The target is corrinoid adenosyltransferase from Psychrilyobacter.

Target sequence: MLKINYMIEAKGVIDELNCHLGKAAAMAKIDLPEVVEEVIEIQKNNFLVSYSLNNKTKITSKNISFLENKEKKYKEIVGKFDGFILQGGSLLGAEIHIARAVNRRLFRQVTYCSATGIHVDGVIFDYLNKLSNYLFILSKYINHRLGVEEIKVYGEQ

Starting minibinder sequence: MYTAEELKELGIYLAKDPNLEIVVLNKDGRELFTLSADSYEAVAEALEDGPPGLFTVAVRRKRRR

In silico complex, binder last:
Amino acid sequence: MLKINYMIEAKGVIDELNCHLGKAAAMAKIDLPEVVEEVIEIQKNNFLVSYSLNNKTKITSKNISFLENKEKKYKEIVGKFDGFILQGGSLLGAEIHIARAVNRRLFRQVTYCSATGIHVDGVIFDYLNKLSNYLFILSKYINHRLGVEEIKVYGEQ
Amino acid sequence: MYTAEELKELGIYLAKDPNLEIVVLNKDGRELFTLSADSYEAVAEALEDGPPGLFTVAVRRKRRR
């Protein structure tokens, strides 16, 4: 069935996302220990997303507020960003960029699940969208803390 | 009803009105979920990369709930 294929794909993409975050956490233990616990917390939340696709919804506004609070903190430290960057910098920063790309694909797969008749609460979409924003700023924060410049794409004029 | 291209082009303007939300609807017109208008890029990507006609997208005023 078409909808069962989307749920299987979504759960596979969640696993892939958590694999990248697990690698990021392992790298961070050496490179930037201060972010290890929040990355692992996100892996746990993503487990709840996978559970929520075919069970009672386990993501709440608290999971979203966690991301919002961290995002706000990191934005204050790295400052405003205008324009585009090449996804990269430090190895840890690059791994977080990969995780963000996988998360954007996850959002699409969960949307297709919902569109084909699988019930998905709106808070799941809010969480995944916020996670994308958070991972972007986290990668910038990591590069800032590690002293690695990001390559900007020139053409803003 | 909005296309992916329309969302990419007009989404910045839609996001400036805090009373607007993006509504994702199934093929029968039933609401699946809503997002703030500043999430227009994610919705546009889903429209562009997904099967044609799987869902549609509208913009409306936020409901007091």

All structures and binding outcomes described here were computed by a prediction model, and none was measured.

## Step 1: positions 33, 42 and 50

The binder's phenylalanine 33 was changed to valine, alanine 42 to phenylalanine and glycine 50 to methionine. On the target, Phe33 had touched Phe107, Thr111 and Phe125, Ala42 had met Phe107, and the Gly50 backbone had hydrogen-bonded to Tyr112.

The variant was predicted to perform far worse than the starting design, which remained the current lead. No reliable bound arrangement emerged. Lost aromatic packing and added crowding were both plausible causes.

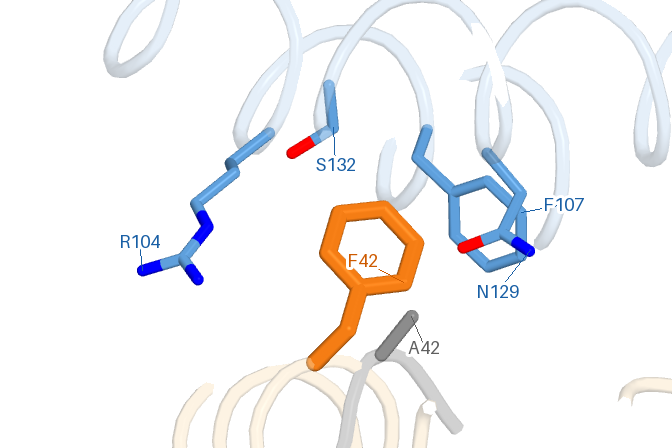
Alanine 42 to phenylalanine, with the old side chain gray, the new one orange, and target Arg104, Phe107, Asn129 and Ser132 blue. The close-ups each come from a single predicted structure, whose polar contacts are dashed; the description keeps to bonds found in a majority of the models.

## Step 2: positions 35 and 49

The edits were leucine 35 to tyrosine and aspartate 49 to tryptophan. Leu35, on the binder's second strand, had rested against target Phe107 and Phe125. Asp49, on its second helix, had formed a salt bridge with target Arg108.

Introduced together, the edits were a large setback for predicted binding. The model could not place the variant with confidence, perhaps because two bulky rings arrived as a charge pair disappeared.

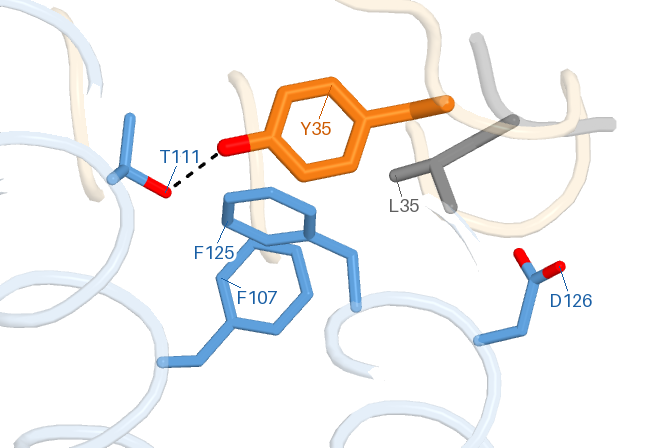
Leucine 35 to tyrosine, beside target Phe107, Thr111, Phe125 and Asp126.

## Step 3: positions 32, 33 and 41

This step changed leucine 32 to methionine, phenylalanine 33 to leucine and glutamate 41 to threonine. Leu32 had contacted target Ser114 and Ala115, next to the patch covered by Phe33, while Glu41 had only grazed target Arg104.

The expected effect was much weaker binding. No trustworthy complex was obtained, although both strand positions stayed hydrophobic, suggesting that shape might matter there too.

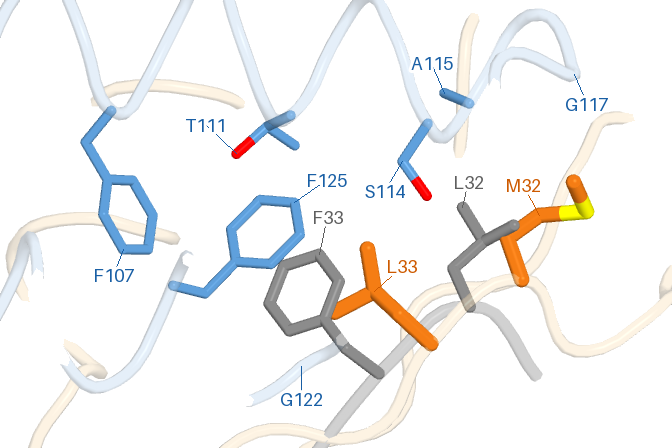
Phenylalanine 33 to leucine and leucine 32 to methionine, near target Phe107, Thr111, Ser114, Ala115 and Phe125.

## Step 4: positions 35 and 42

Leucine 35 was changed to isoleucine and alanine 42 to leucine. Both old residues had touched target Phe107, and Leu35 had also reached target Phe125.

After these edits, predicted affinity was much higher, and the variant became the current lead. Ile35 kept both aromatic partners and added target Asn129, while Leu42 spanned target Arg104, Phe107 and Asn129. The binder's Asp38 gained hydrogen bonds to target Asn129 and Asn133, as its Ser39 lost one to Asn129. Fuller packing around Phe107 probably helped by burying more nonpolar surface, though neither edit was tested alone.

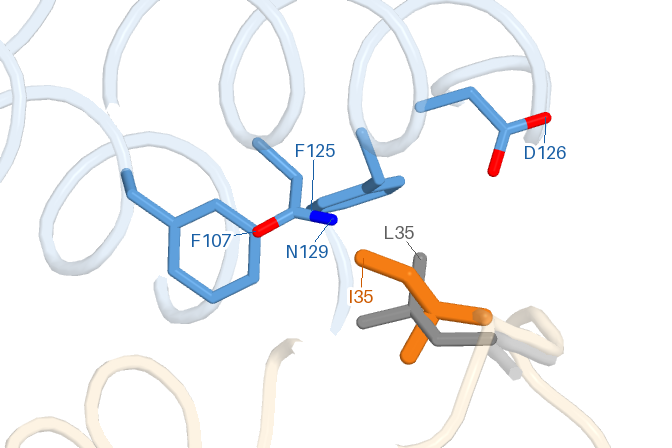
Leucine 35 to isoleucine, with target Phe107, Phe125, Asp126 and Asn129.

## Step 5: positions 12 and 55

The edits were isoleucine 12 to lysine and phenylalanine 55 to isoleucine. Ile12, on the first helix, had made no lasting target contact. Phe55, in a loop, had covered target Thr111, Tyr112 and Ala115.

The pair rendered the binder less potent in the prediction. Ile55 reached only Thr111, and although binder Leu54 picked up target Tyr6, the Asp38 hydrogen bonds vanished. The smaller side chain probably could not replace the ring's broad face.

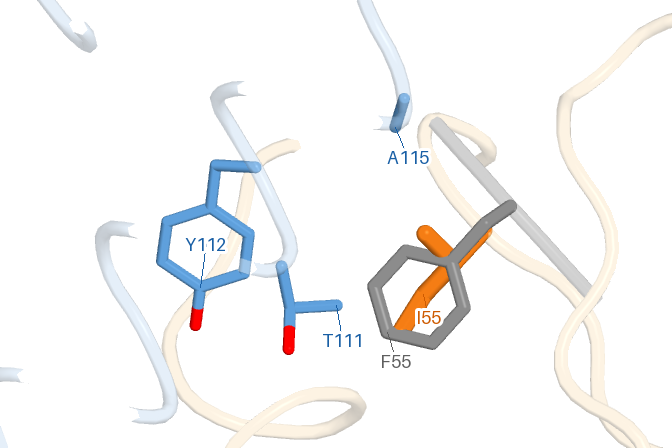
Phenylalanine 55 to isoleucine, facing target Thr111, Tyr112 and Ala115.

## Step 6: positions 32, 41 and 42

This step changed leucine 32 to tyrosine, glutamate 41 to methionine and leucine 42 to isoleucine. On the target, Leu32 had met Ser114 and Ala115, Glu41 had brushed Arg104, and Leu42 had lain against Arg104, Phe107 and Asn129.

Against the current lead, the variant lost heavily on computed affinity and had no dependable placement. Isoleucine branches closer to the backbone than leucine and may have fitted this helical site poorly, but the other edits could equally have been responsible.

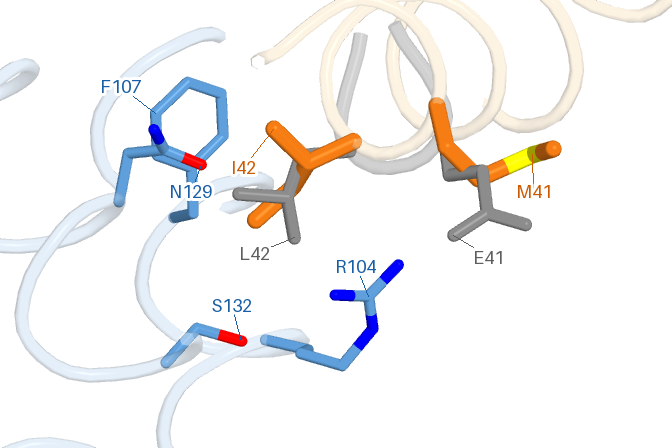
Leucine 42 to isoleucine and glutamate 41 to methionine, near target Arg104, Phe107, Asn129 and Ser132.

## Step 7: positions 33 and 36

Phenylalanine 33 was changed to tyrosine and serine 36 to leucine. In the current lead, Phe33 had touched target Thr111 and Phe125, while the loop residue Ser36 had no consistent partner.

The variant was modelled as performing far worse than the current lead. Tyr33 contacted target Phe107 as well and hydrogen-bonded to Thr111, but binder Ile35 lost Phe125 and the Asp38 hydrogen bonds disappeared. Accommodating the hydroxyl, or altering the loop, may have cost more than the new bond supplied.

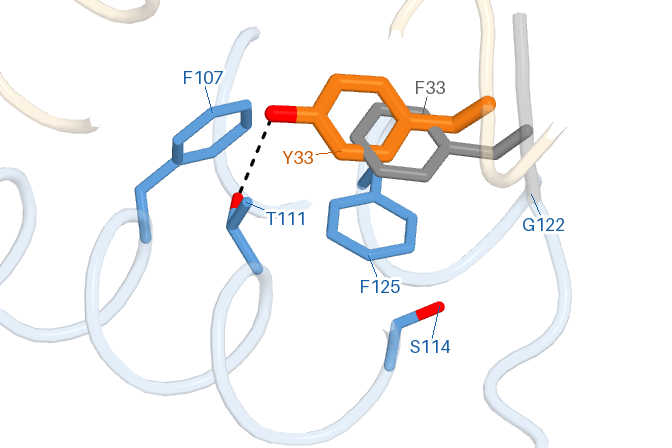
Phenylalanine 33 to tyrosine, among target Phe107, Thr111, Ser114 and Phe125.

## Step 8: positions 33, 42 and 54

The edits were phenylalanine 33 to methionine, leucine 42 to asparagine and leucine 54 to serine. Phe33 and Leu42 had covered the target surface from Phe125 to Arg104, and Leu54 had leaned on target Tyr112 and Ala115.

In this binder, the combination was a severe setback for predicted binding. The model found no convincing complex, plausibly because three hydrophobic contacts were altered at once, two of them by polar replacements.

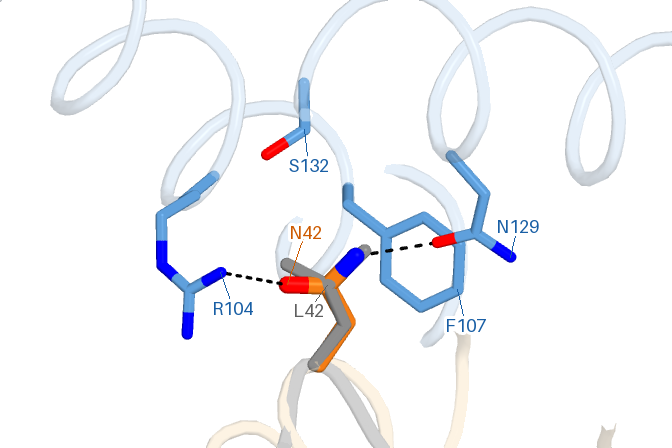
Leucine 42 to asparagine, beside target Arg104, Phe107, Asn129 and Ser132.

## Step 9: positions 42 and 46

On the second helix, leucine 42 was changed to serine and alanine 46 to methionine. Leu42 had touched target Arg104, Phe107 and Asn129. Ala46 had sat against target Arg108 and Thr111, its backbone hydrogen-bonded to Tyr112.

Binding was expected to become much weaker. Ser42 scarcely reached Arg104, Met46 kept its packing but lost the backbone bond, and the Asp38 bonds were gone. Serine probably left a gap, while methionine may have hindered the helix's close approach.

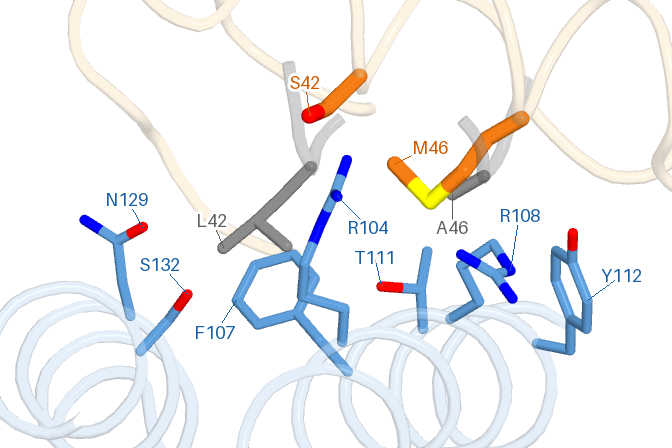
Alanine 46 to methionine and leucine 42 to serine, with target Arg104, Phe107, Arg108, Thr111, Tyr112 and Asn129.

## Step 10: positions 33, 39 and 41

This step changed phenylalanine 33 to tryptophan, serine 39 to phenylalanine and glutamate 41 to phenylalanine. On the target, Phe33 had contacted Thr111 and Phe125, Ser39 had met Asn129, and Glu41 had skimmed Arg104.

Afterwards, computed affinity was far lower. Trp33 added target Phe107 and a hydrogen bond to target Ser114, while the new phenylalanines gained no partners. Binder Leu32 lost Ser114 and Asp38 lost its hydrogen bonds, so the extra bulk may have displaced neighbouring contacts.

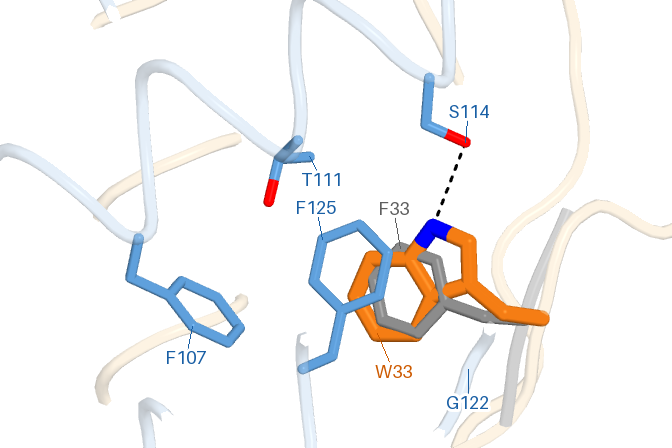
Phenylalanine 33 to tryptophan, near target Phe107, Thr111, Ser114 and Phe125.

## Step 11: positions 28, 45 and 50

The edits were aspartate 28 to asparagine, glutamate 45 to aspartate and glycine 50 to leucine. Asp28 had lacked a stable target contact, Glu45 had formed salt bridges with target Arg104 and Arg108, and Gly50 had bonded to target Tyr112.

These edits rendered the binder far less potent in the model, leaving its position uncertain. Aspartate may have been too short to bridge both arginines, or leucine too large beside Tyr112.

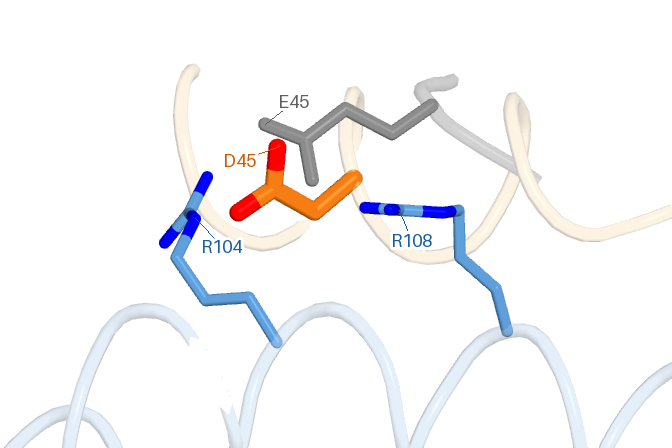
Glutamate 45 to aspartate, laid onto the earlier design's pose, with target Arg104 and Arg108.

## Step 12: positions 41, 46 and 49

Glutamate 41 was changed to glutamine, alanine 46 to aspartate and aspartate 49 to phenylalanine. On the target, Glu41 had grazed Arg104, Ala46 had met Arg108, Thr111 and Tyr112, and Asp49 had paired with Arg108.

The variant lost to the current lead by a wide margin on predicted affinity, and no reliable complex emerged. Burying a charge at position 46 could have been costly even near an arginine, as could removing the salt bridge.

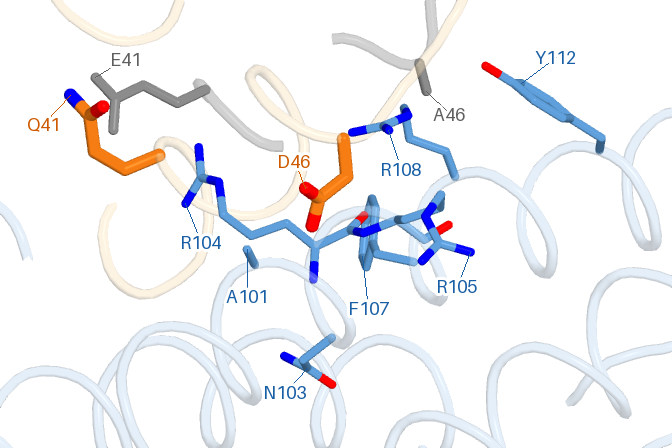
Alanine 46 to aspartate and glutamate 41 to glutamine, laid onto the earlier design's pose near target Arg104, Phe107, Arg108 and Tyr112.

## Step 13: positions 13, 39 and 50

This step changed tyrosine 13 to glutamate, serine 39 to alanine and glycine 50 to alanine. Tyr13 had made no persistent target contact, Ser39 had touched target Asn129, and Gly50 had offered target Tyr112 only a backbone hydrogen bond.

The variant was predicted to perform better than the current lead and replaced it. Ala39 retained Asn129, and Ala50 kept the backbone bond while also resting against Tyr112. Its methyl group may have filled a small space and stiffened the loop, though the other edits could have contributed.

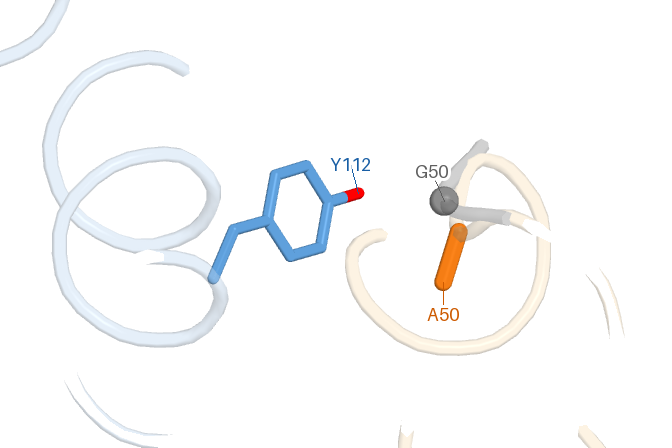
Glycine 50 to alanine, beside target Tyr112.

## Step 14: positions 33, 42 and 45

The edits were phenylalanine 33 to tryptophan, leucine 42 to glutamate and glutamate 45 to isoleucine. On the target, Phe33 had covered Phe107, Thr111 and Phe125, Leu42 had met Arg104, Phe107 and Asn129, and Glu45 had bridged Arg104 and Arg108.

Together they were a setback for modelled binding. Glu42 formed a salt bridge with Arg104 but lost Asn129, and Ile45 merely touched Arg108. Trp33 again bonded to target Ser114, and the Asp38 bonds again disappeared. The relocated charge apparently did not repay these losses.

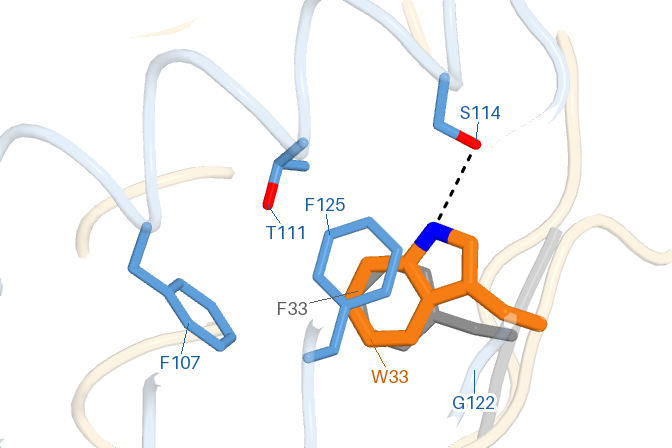
Phenylalanine 33 to tryptophan, with target Phe107, Thr111, Ser114 and Phe125.

## Step 15: positions 12, 37 and 49

Isoleucine 12 was changed to arginine, alanine 37 to methionine and aspartate 49 to glutamate. Only Asp49 had held a steady contact, its salt bridge to target Arg108.

The predicted effect was stronger binding, and the variant became the current lead. Arg12 lightly brushed target Gln157, Met37 found no regular partner, and Glu49 lay against Arg108 without the salt bridge. These contacts did not readily explain the gain.

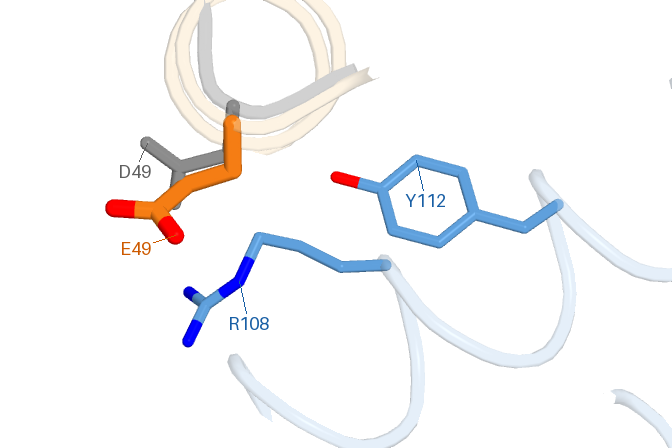
Aspartate 49 to glutamate, near target Arg108 and Tyr112.

## Step 16: positions 38, 46 and 49

This step changed aspartate 38 to glutamate, alanine 46 to lysine and glutamate 49 back to aspartate. On the target, Asp38 had hydrogen-bonded to Asn129 and Asn133, Ala46 had met Arg108, Thr111 and Tyr112, and Glu49 had touched Arg108.

After these edits, predicted affinity was much lower, with no credible bound arrangement. A long, positive lysine beside Arg108 was a likely cause, although lengthening residue 38 might also have disrupted its bonds.

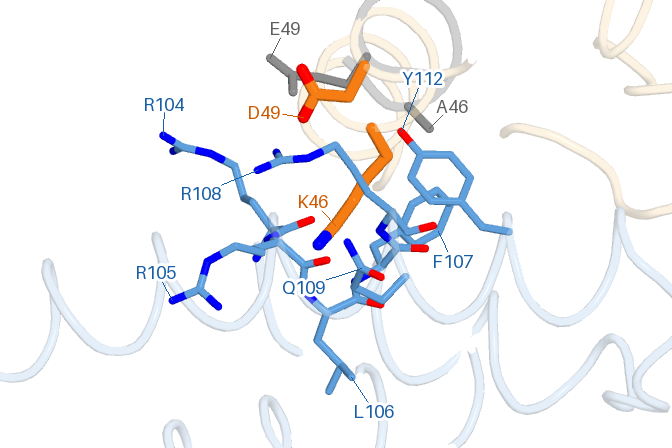
Alanine 46 to lysine and glutamate 49 to aspartate, laid onto the earlier design's pose near target Arg104, Phe107, Arg108 and Tyr112.

## The resulting design

The best design overall came from step 15 and carried the edits of steps 4, 13 and 15. It was predicted to bind far better than the start, with a confidently modelled interface.

Final sequence: MYTAEELKELGRELAKDPNLEIVVLNKDGRELFTISMDAYELVAEALEEAPPGLFTVAVRRKRRR

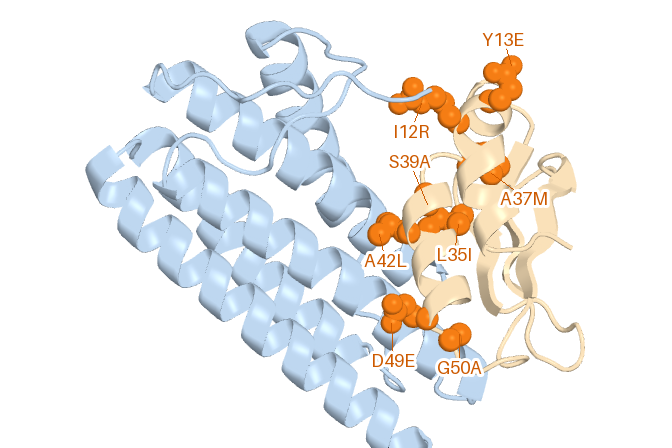
The whole final complex, with the target pale blue, the binder pale orange and side chains that differ from the start as orange spheres.

## What this target wants from a binder

The predictions favored a closely fitted hydrophobic surface. Binder Phe33, Ile35 and Leu42, assisted by Val43, covered the region around target Phe107 and Phe125, while binder Leu32, Leu54 and Phe55 covered the stretch from target Thr111 to Ala115. Small alanines were favored at binder positions 39, 46 and 50, the latter two hydrogen-bonding through their backbones to target Tyr112.

Acidic binder residues completed the preferred interface: Glu45 between target Arg104 and Arg108, Glu49 against Arg108, and Asp38 bonded to target Asn129 and Asn133. Every variant seen to lose those Asp38 bonds was predicted to bind worse.

The predictions disfavored replacing Phe33 or Leu42, shrinking Phe55, shortening or neutralizing Glu45, and adding bulk at 46 or 50, charge at 46 or an aromatic ring at 49. Because edits always came in groups, each of these preferences remained an inference.